The surface covered by the binder consisted of a loop rich in aromatic and aliphatic side chains and, beside it, a helical patch bearing several aspartates. It belongs to a cysteine-rich CPCC domain-containing protein from Streptomyces, and the binder was a 115-residue nanobody (VHH).

Target sequence: MADLHLICDTCRKPIDGATGYLWVDNSQINAVVKAVAEWNRAHTIPEGEPLAGGRMCSATDLFSYPEAVQWQAHHHACDPSQDASAYSIQADRISTWRELLDWTAHLMEKEWLTHTDWDDVLRGIHGGQSRLVLAATN

Starting nanobody: EVQLVESGGGLVQTGDSLRLSCAASGSISRSNNVAWFRQAPGKQRELVARVAYLDNIVYADFAKVRFTISRDTAKQTVYLQMSSLRPEDTAVYYCAVRKRGVEYWGQGTQVTVSS

In silico complex, binder last:
């Protein structure tokens, strides 16, 4: 299998071995989970009413749906949130496609994964820039 | 900050299909909300479709069957595939993105459907 390099979101250089990680902010995930629950409660016609499934909000209100939390990749020294509560995966634990797939299977067991942009992580991108690249092998 | 530019509009006939594109020059991700709106002359701007994370998609009633919103974050582009176009679909179509609570709007692309 080809080796993968995770690219630091701050300095844009590869993260070697255990010098950095892929991570997501737990407090932001918890906030989004709560915001989605509240948004759904506020914008759904209750079951048993004559107009069940009808609109309960303006078109502009639908656009205000909560945003998902972005995964980040940093060297330890580049992490702007070093004391933040985070779910982290060391870069050397996702250095092959097989390891990334194994981590994905593990993460799919977590209810909170769906509130993050893990699908862009798998595509190897962050805001349109490459974030996972093939390492050159010798 | 995000700049949005729509393209792909034009004059078409009833029953035709048309694909609108919205190119983003800022950074967008699948965590951001993206949407298409439209505004016909003399009418208020109305939602056509919105995508939130997990492809949580909402369509206006007029669009549910005939239109498909999609996005490609690698290409930084949002799409609206329109089919079975009707004269009442004539409007300026706007792309919009909500990022960190801020709404960004394109300048719009004209779609005109003749009978």
């Amino acid at each position: 299998m080809a080796d993968l390099h995770l690219i630091c979101d701050t300095c844009r250089k590869p993260i070697d071995g255990a010098t950095g990680y892929l991570w997501v902010d737990n407090s932001q995930i918890n906030a989004v989970v709560k915001a989605v629950a509240e948004w759904n409660r506020a914008h759904t016609i209750p079951e048993g009413e004559p107009l069940a499934g009808g609109r309960m909000c303006s078109a502009t209100d639908l656009f205000s749906y909560p945003e998902a939390v972005q995964w980040q990749a940093h060297h330890h020294a580049c992490d702007p949130s070093q004391d933040a509560s985070a779910y982290s995966i060391q870069a050397d634990r996702i250095s092959t496609w097989r390891e990334l797939l194994d981590w994905t299977a593990h993460l799919m067991e977590k209810e909170w994964l769906t509130h993050t942009d893990w699908d862009d992580v798998l595509r190897g991108i962050h805001g349109g820039q490459s974030r996972l690249v093939l390492a050159a092998t010798n | 900050e995000v700049q949005l530019v729509e393209s792909g509009g034009g004059l078409v006939q009833t029953g035709d299909s048309l694909r609108l594109s919205c190119a983003a020059s800022g950074s967008i991700s699948r965590s951001n909300n993206v949407a298409w709106f439209r505004q016909a002359p003399g009418k208020q701007r109305e939602l056509v479709a919105r995508v939130a994370y997990l492809d949580n998609i909402v369509y206006a009633d007029f669009a549910k069957v005939r239109f498909t919103i999609s996005r490609d974050t690698a290409k930084q582009t949002v799409y609206l595939q329109m089919s079975s176009l009707r004269p009442e679909d004539t409007a300026v179509y706007y792309c919009a993105v909500r990022k960190r609570g801020v709404e960004y709007w394109g300048q719009g692309t004209q779609v005109t459907v003749s009978s």

All structures and binding outcomes here were computed, and none was measured. Numbering runs sequentially along each chain, not by an antibody scheme, and residues belong to the nanobody unless marked as the target's. Each mutant was made from, and compared with, the parent sequence, meaning the best design up to that point.

## N56K/A96L

N56K/A96L scored far below the starting sequence. In CDR3, A96 had rested against target F63, while N56 in CDR2 had no consistent partner. The mutant could not be placed reliably on the target. Leucine may have crowded the phenylalanine ring, although the new lysine could also have been responsible.

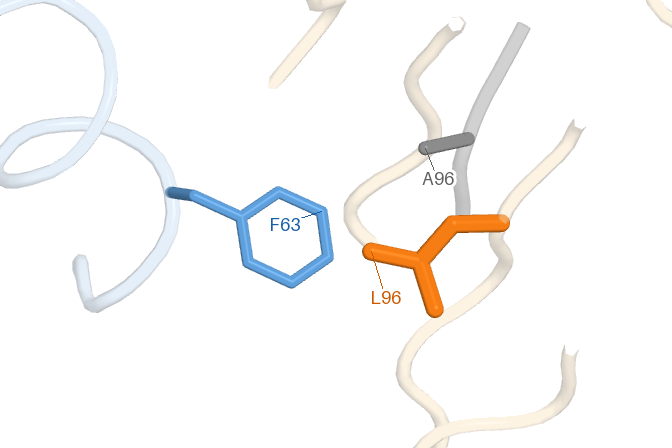
A96L beside target F63, with the old side chain in gray, the new one in orange and target residues in blue. These views use one predicted model apiece and draw its polar contacts as dashes; the description keeps to bonds found in a majority of the models.

## S29L/R50P

S29L/R50P was a poorer predicted binder than the parent sequence. S29 in CDR1 had hydrogen-bonded to target Q70, and R50 in CDR2 had bonded to the backbone of target L62 while lying against target L62 and F63. Neither new side chain can form such bonds, and proline may distort the strand, but the modelled complex was too uncertain to confirm either explanation.

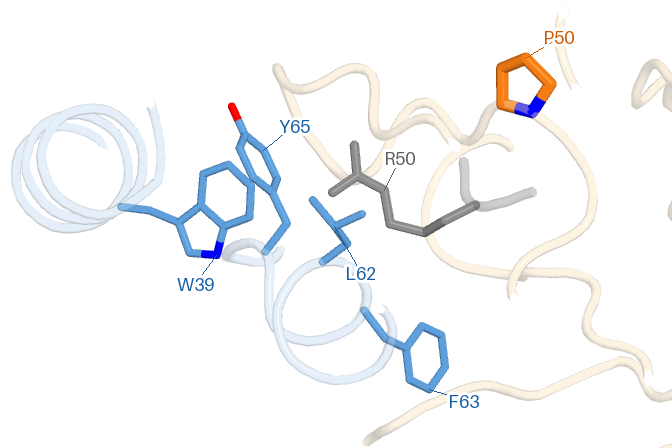
R50P overlaid on the parent's pose, with target W39, L62, F63 and Y65.

## S27N/A96V

The S27N/A96V mutant scored below the parent sequence. S27 in CDR1 had hydrogen-bonded to the backbone of target G127, and no dependable binding geometry emerged for the mutant. Both larger side chains tried at position 96 had now accompanied a loss, suggesting little room beside target F63, though neither was tested alone.

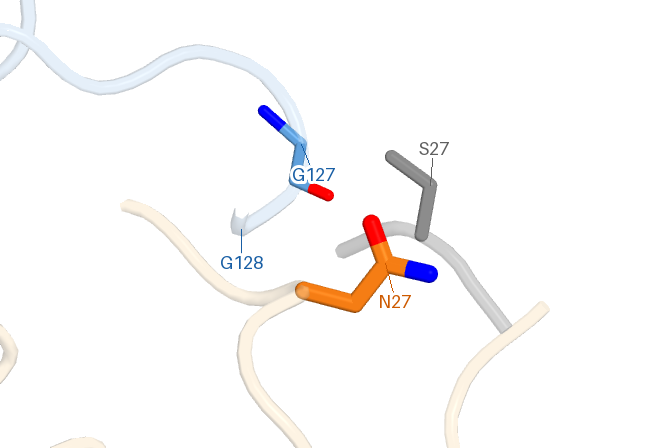
S27N next to target G127 and G128.

## A35T/R98G

Combining A35T with R98G gave a far poorer predicted binder. A35 in CDR1 and R98 in CDR3 had both touched target F63, with the arginine also reaching target S64. The mutant's placement was unresolved, but glycine plausibly removed one wall of the pocket around the ring, while threonine brought a hydroxyl into it.

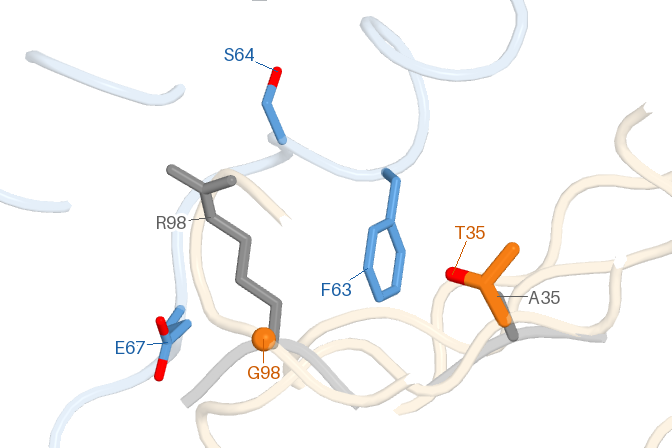
R98G and A35T superimposed on the parent's pose, near target F63, S64 and E67.

## S31R/A52L

S31R/A52L fell far below the parent sequence. S31 in CDR1 had hydrogen-bonded to the backbone of target A68, and A52 in CDR2 had sat against target Y65. Such close approaches may leave no space for long side chains, although there was no trustworthy model of the mutant complex to check.

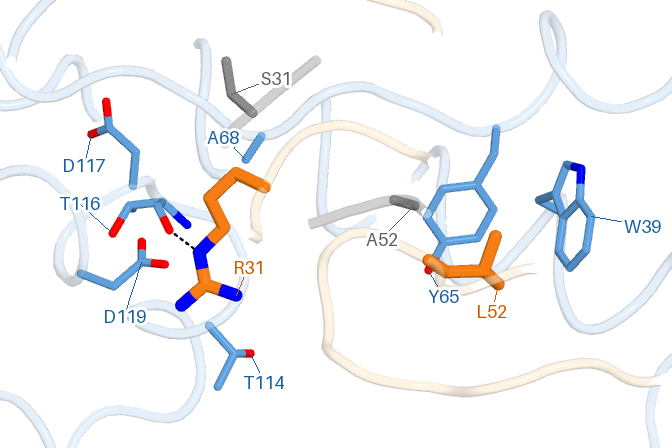
S31R and A52L among target W39, Y65, A68, T114, D117 and D119.

## S31L/E103D

With S31L/E103D, the nanobody scored far below the parent sequence. Leucine removed the hydroxyl that had bonded to target A68, and aspartate shortened a CDR3 side chain that had leaned on target F63. Either could have mattered, and the prediction settled on no clear pose.

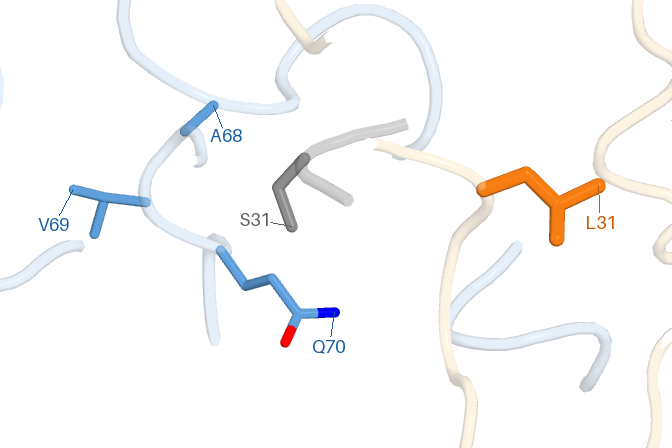
S31L laid onto the parent's pose, with target A68, V69 and Q70.

## R50M/Y53F

R50M/Y53F, both in CDR2, scored far above the starting design and became the parent sequence. The nanobody shifted on the target, and M50 lay against target W39 and Y65, whereas arginine had met target L62 and F63. F53 gave up tyrosine's hydrogen bond to target H115 but kept most of its neighbors and added target V32 and V36.

Shedding a charge and a hydroxyl probably suited this nonpolar patch, though the two effects could not be separated. CDR1 also rearranged: S29 lost its bond to target Q70, while S31 gained contact with target D117 and a hydrogen bond to target D119.

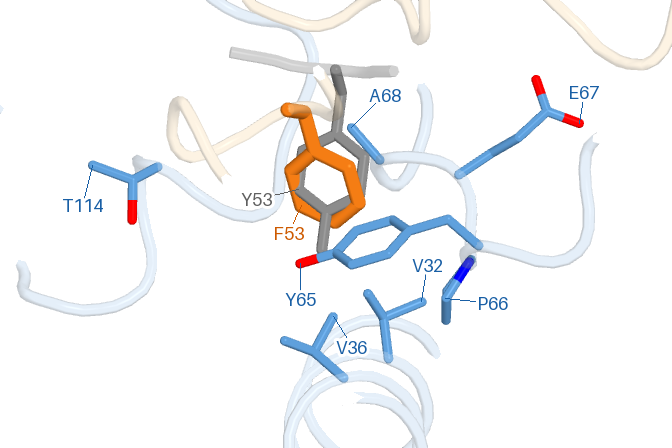
Y53F surrounded by target V32, V36, Y65, P66, E67, A68 and T114.

## A35V/Y59F

Adding A35V/Y59F produced a better predicted binder, and both mutations were carried forward. V35 still touched target F63, and W105 now joined it as N33 lost that contact. Valine may have filled the space around the ring more fully. In CDR2, position 59 kept its backbone hydrogen bonds to target R55 and C57, which do not require the tyrosine hydroxyl.

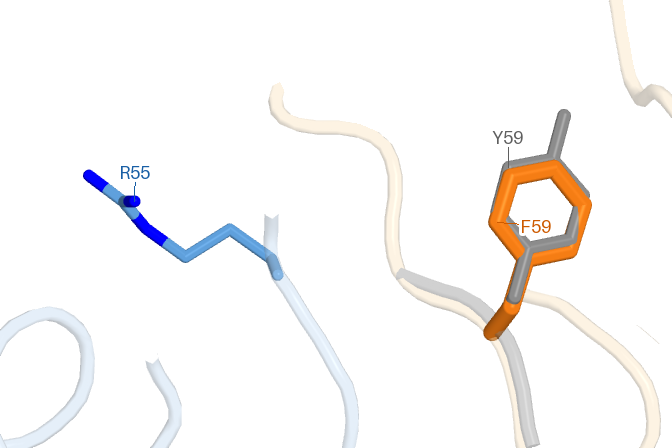
Y59F alongside target R55.

## N56D/R100Y

N56D/R100Y scored about level with the parent sequence and was not kept. D56 retained a hydrogen bond to target Y65 but exchanged one with target N40 for a salt bridge to target R55. In CDR3, Y100 removed a positive charge near target R131 and bonded to target D117 instead of target Q70. The gains and losses may have cancelled.

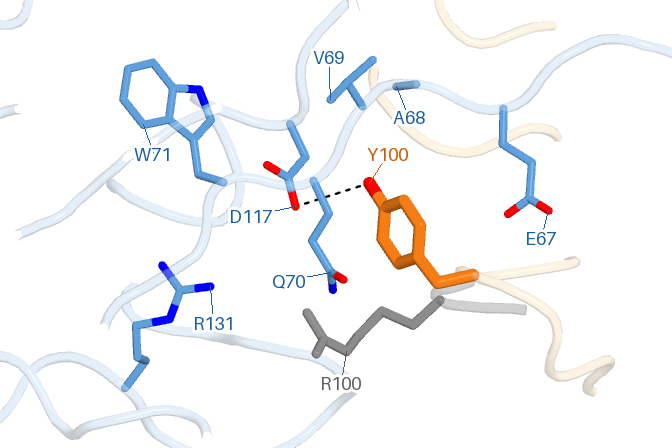
R100Y with target E67, Q70, W71, D117 and R131.

## N56W/I57Q

The CDR2 pair N56W/I57Q made a far poorer predicted binder. N56 had hydrogen-bonded to target N40 and Y65, whereas I57 had only grazed target R55. A bulky indole probably fitted badly in a site holding a small polar group, but the mutant's position was too uncertain to show this.

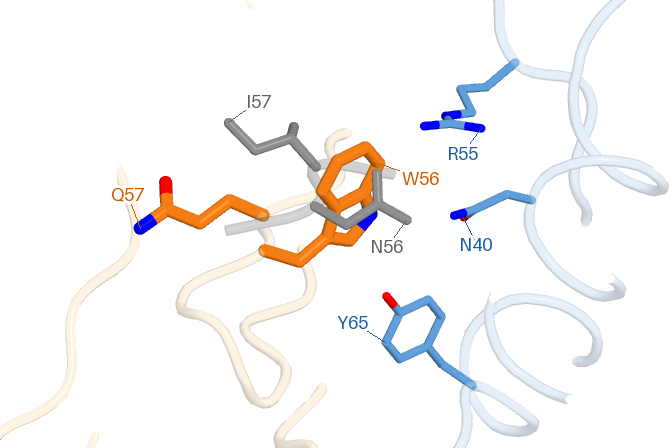
N56W and I57Q near target N40, R55 and Y65.

## L54I/R98N

L54I/R98N scored far below the parent sequence. N98 still touched target F63, but lacked arginine's hydrogen bond to that backbone and its salt bridge to target E67. In CDR2, the beta-branched I54 only skimmed target T114 and H115, where leucine had packed. The pose also moved and S31 lost a bond to target D119, so the damage appeared to extend beyond the mutated sites.

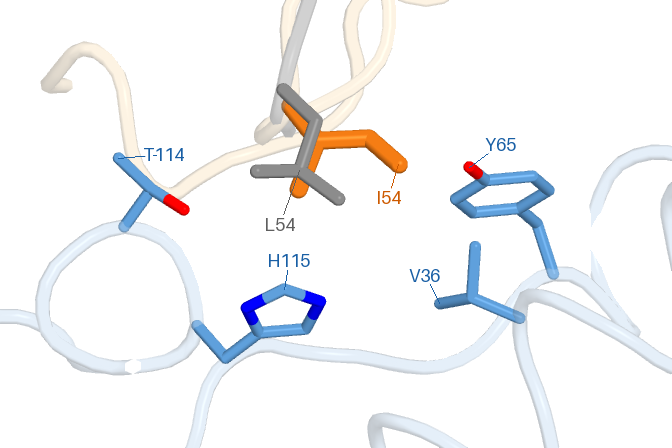
L54I facing target V36, Y65, T114 and H115.

## A52V/G101L

A52V/G101L yielded a poorer predicted binder. V52 stayed against target Y65, but M50 and N56 both stopped packing on that ring, as though the extra bulk had displaced them. L101 in CDR3 offered little in return, making only marginal contact with target E67.

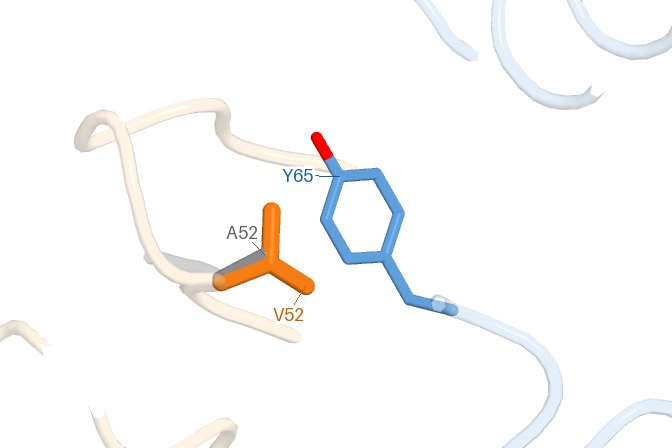
A52V against target Y65.

## S31G/L54I

S31G/L54I came in far below the parent sequence. Glycine lost serine's hydrogen bonds to target D119 and its packing on target D117, while I54 kept target H115 but lost target T114. L54I had now appeared in two large losses, which cast suspicion on it, although each time its partner mutation also removed polar contacts.

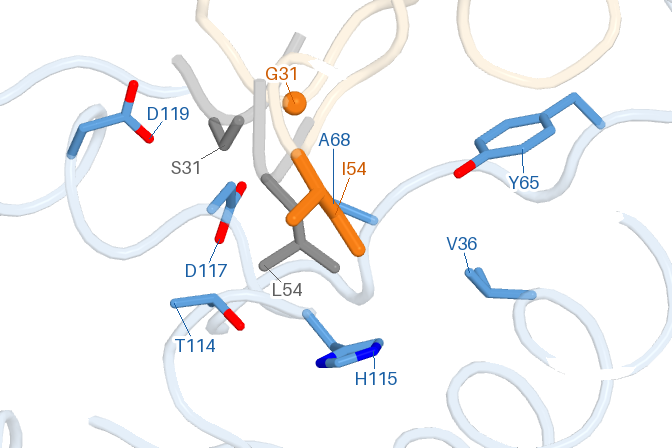
L54I and S31G with target A68, T114, H115, D117 and D119.

## S29R/R100I

The mutant carrying S29R/R100I was a far poorer predicted binder. R29 formed a salt bridge with target D120, but gave up serine's hydrogen bond to target D119 and lay against target R123, another positive residue. I100 still touched target Q70 but no longer hydrogen-bonded to it. The new salt bridge apparently did not make up for these changes.

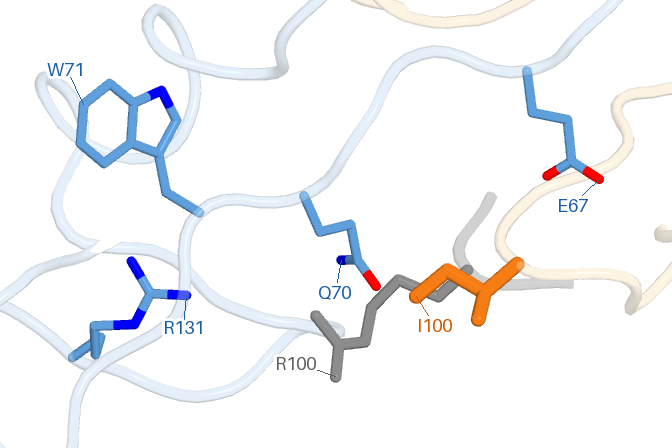
R100I near target E67, Q70, W71 and R131.

## S29K/S31N

In CDR1, S29K/S31N scored far below the parent sequence. Both serines had hydrogen-bonded to target D119, and the mutant had no reliable modelled pose. Lysine might seem suited to an acidic patch, but the result suggested that a compact fit mattered more here than added charge.

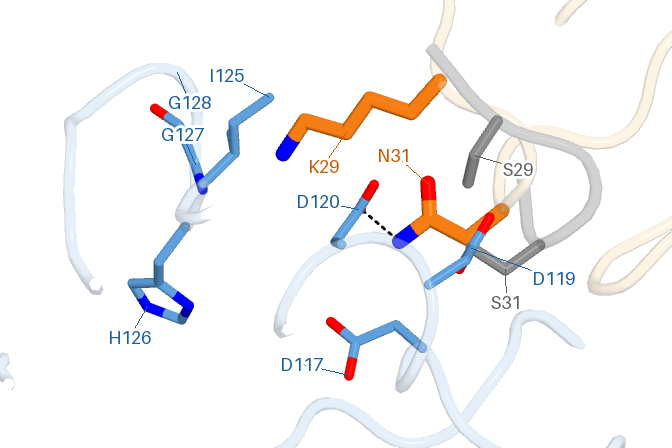
S31N and S29K by target D117, D119, D120 and the I125 to G128 stretch.

## S29G/N56D

S29G/N56D scored above the parent sequence and replaced it. G29 merely brushed target D119, while D56 kept asparagine's hydrogen bonds to target N40 and Y65, so the contacts did not explain the gain. N56D had earlier been part of a neutral pair, which hints that glycine helped, perhaps by relaxing CDR1, but neither mutation was tried alone.

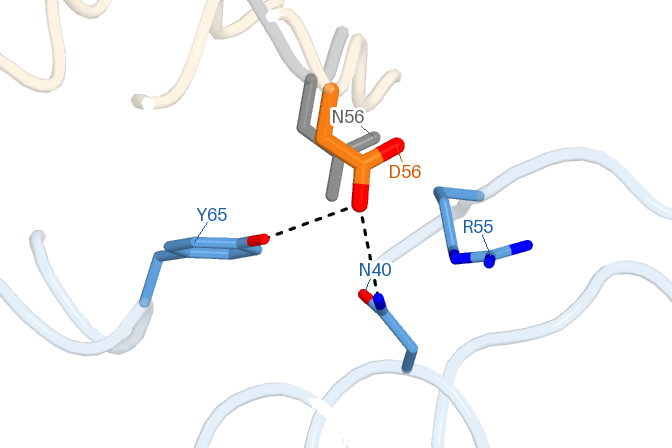
N56D with target N40, R55 and Y65.

## V97I/E103I

Making V97I/E103I in CDR3 gave a poorer predicted binder. I97 lost valine's faint contact with target F63, and I103 lay against that ring as glutamate had. Elsewhere, D56 stopped packing on target Y65 while R100 gained hydrogen bonds. The cause was unclear, but this added hydrophobicity near target F63 brought no net benefit.

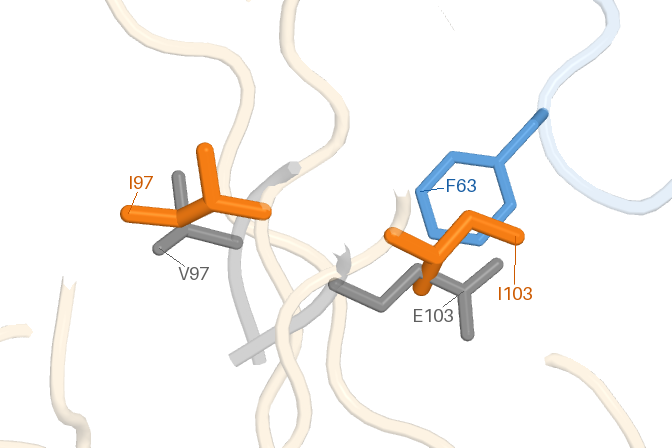
E103I and V97I around target F63.

## F53L/K99Y

F53L/K99Y scored below the parent sequence. L53 retained target Y65, A68 and H115 but no longer reached target V32, V36, P66 or E67, suggesting that a broad ring filled the site better. In CDR3, Y99 traded a salt bridge with target D120 for a hydrogen bond to the backbone of target G127, which may also have contributed.

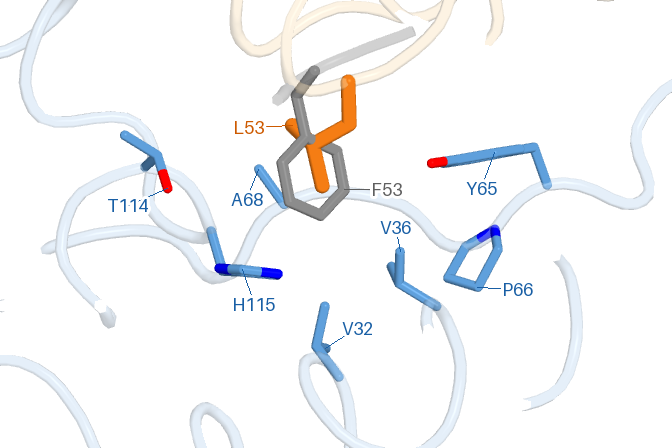
F53L among target V32, V36, Y65, P66, A68, T114 and H115.

## The resulting design

The best design carried S29G/A35V/R50M/Y53F/N56D/Y59F. It was a far better predicted binder than the start, and its interface was modelled with confidence.

Final sequence: EVQLVESGGGLVQTGDSLRLSCAASGSIGRSNNVVWFRQAPGKQRELVAMVAFLDDIVFADFAKVRFTISRDTAKQTVYLQMSSLRPEDTAVYYCAVRKRGVEYWGQGTQVTVSS

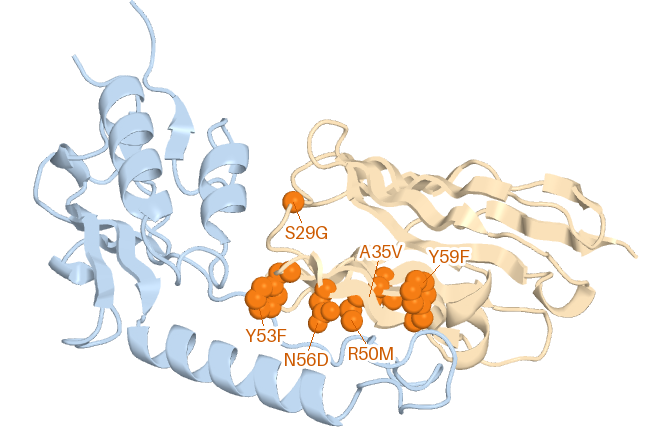
The final complex, with the target in pale blue, the nanobody in pale orange and side chains that differ from the start as orange spheres.

## What the target wants

Because mutations came in pairs, preferences at single positions remain inferences. The predictions favored a nonpolar CDR2 face, with M50 against target W39 and Y65, a small A52 beside target Y65, the F53 ring reaching target V32 and V36, and L54 on target T114 and H115. Next to these, they favored a short polar residue at 56 for target N40 and Y65, and retained the backbone pairing of position 59 with target R55 and C57.

Target F63 was enclosed by V35, F37, R98 and E103, with the long arginine also pairing with target E67. At the acidic patch, the preferred arrangement was serine at 31 bonding to target D119, a very small residue at 29, and K99 and R100 supplying positive charge to target D120.

The predictions disfavored mutants with bulky residues at 29 or 56, any tested replacement of S31, enlargement of A52 or A96, isoleucine at 54, a shorter side chain at 98, or loss of the ring at 53.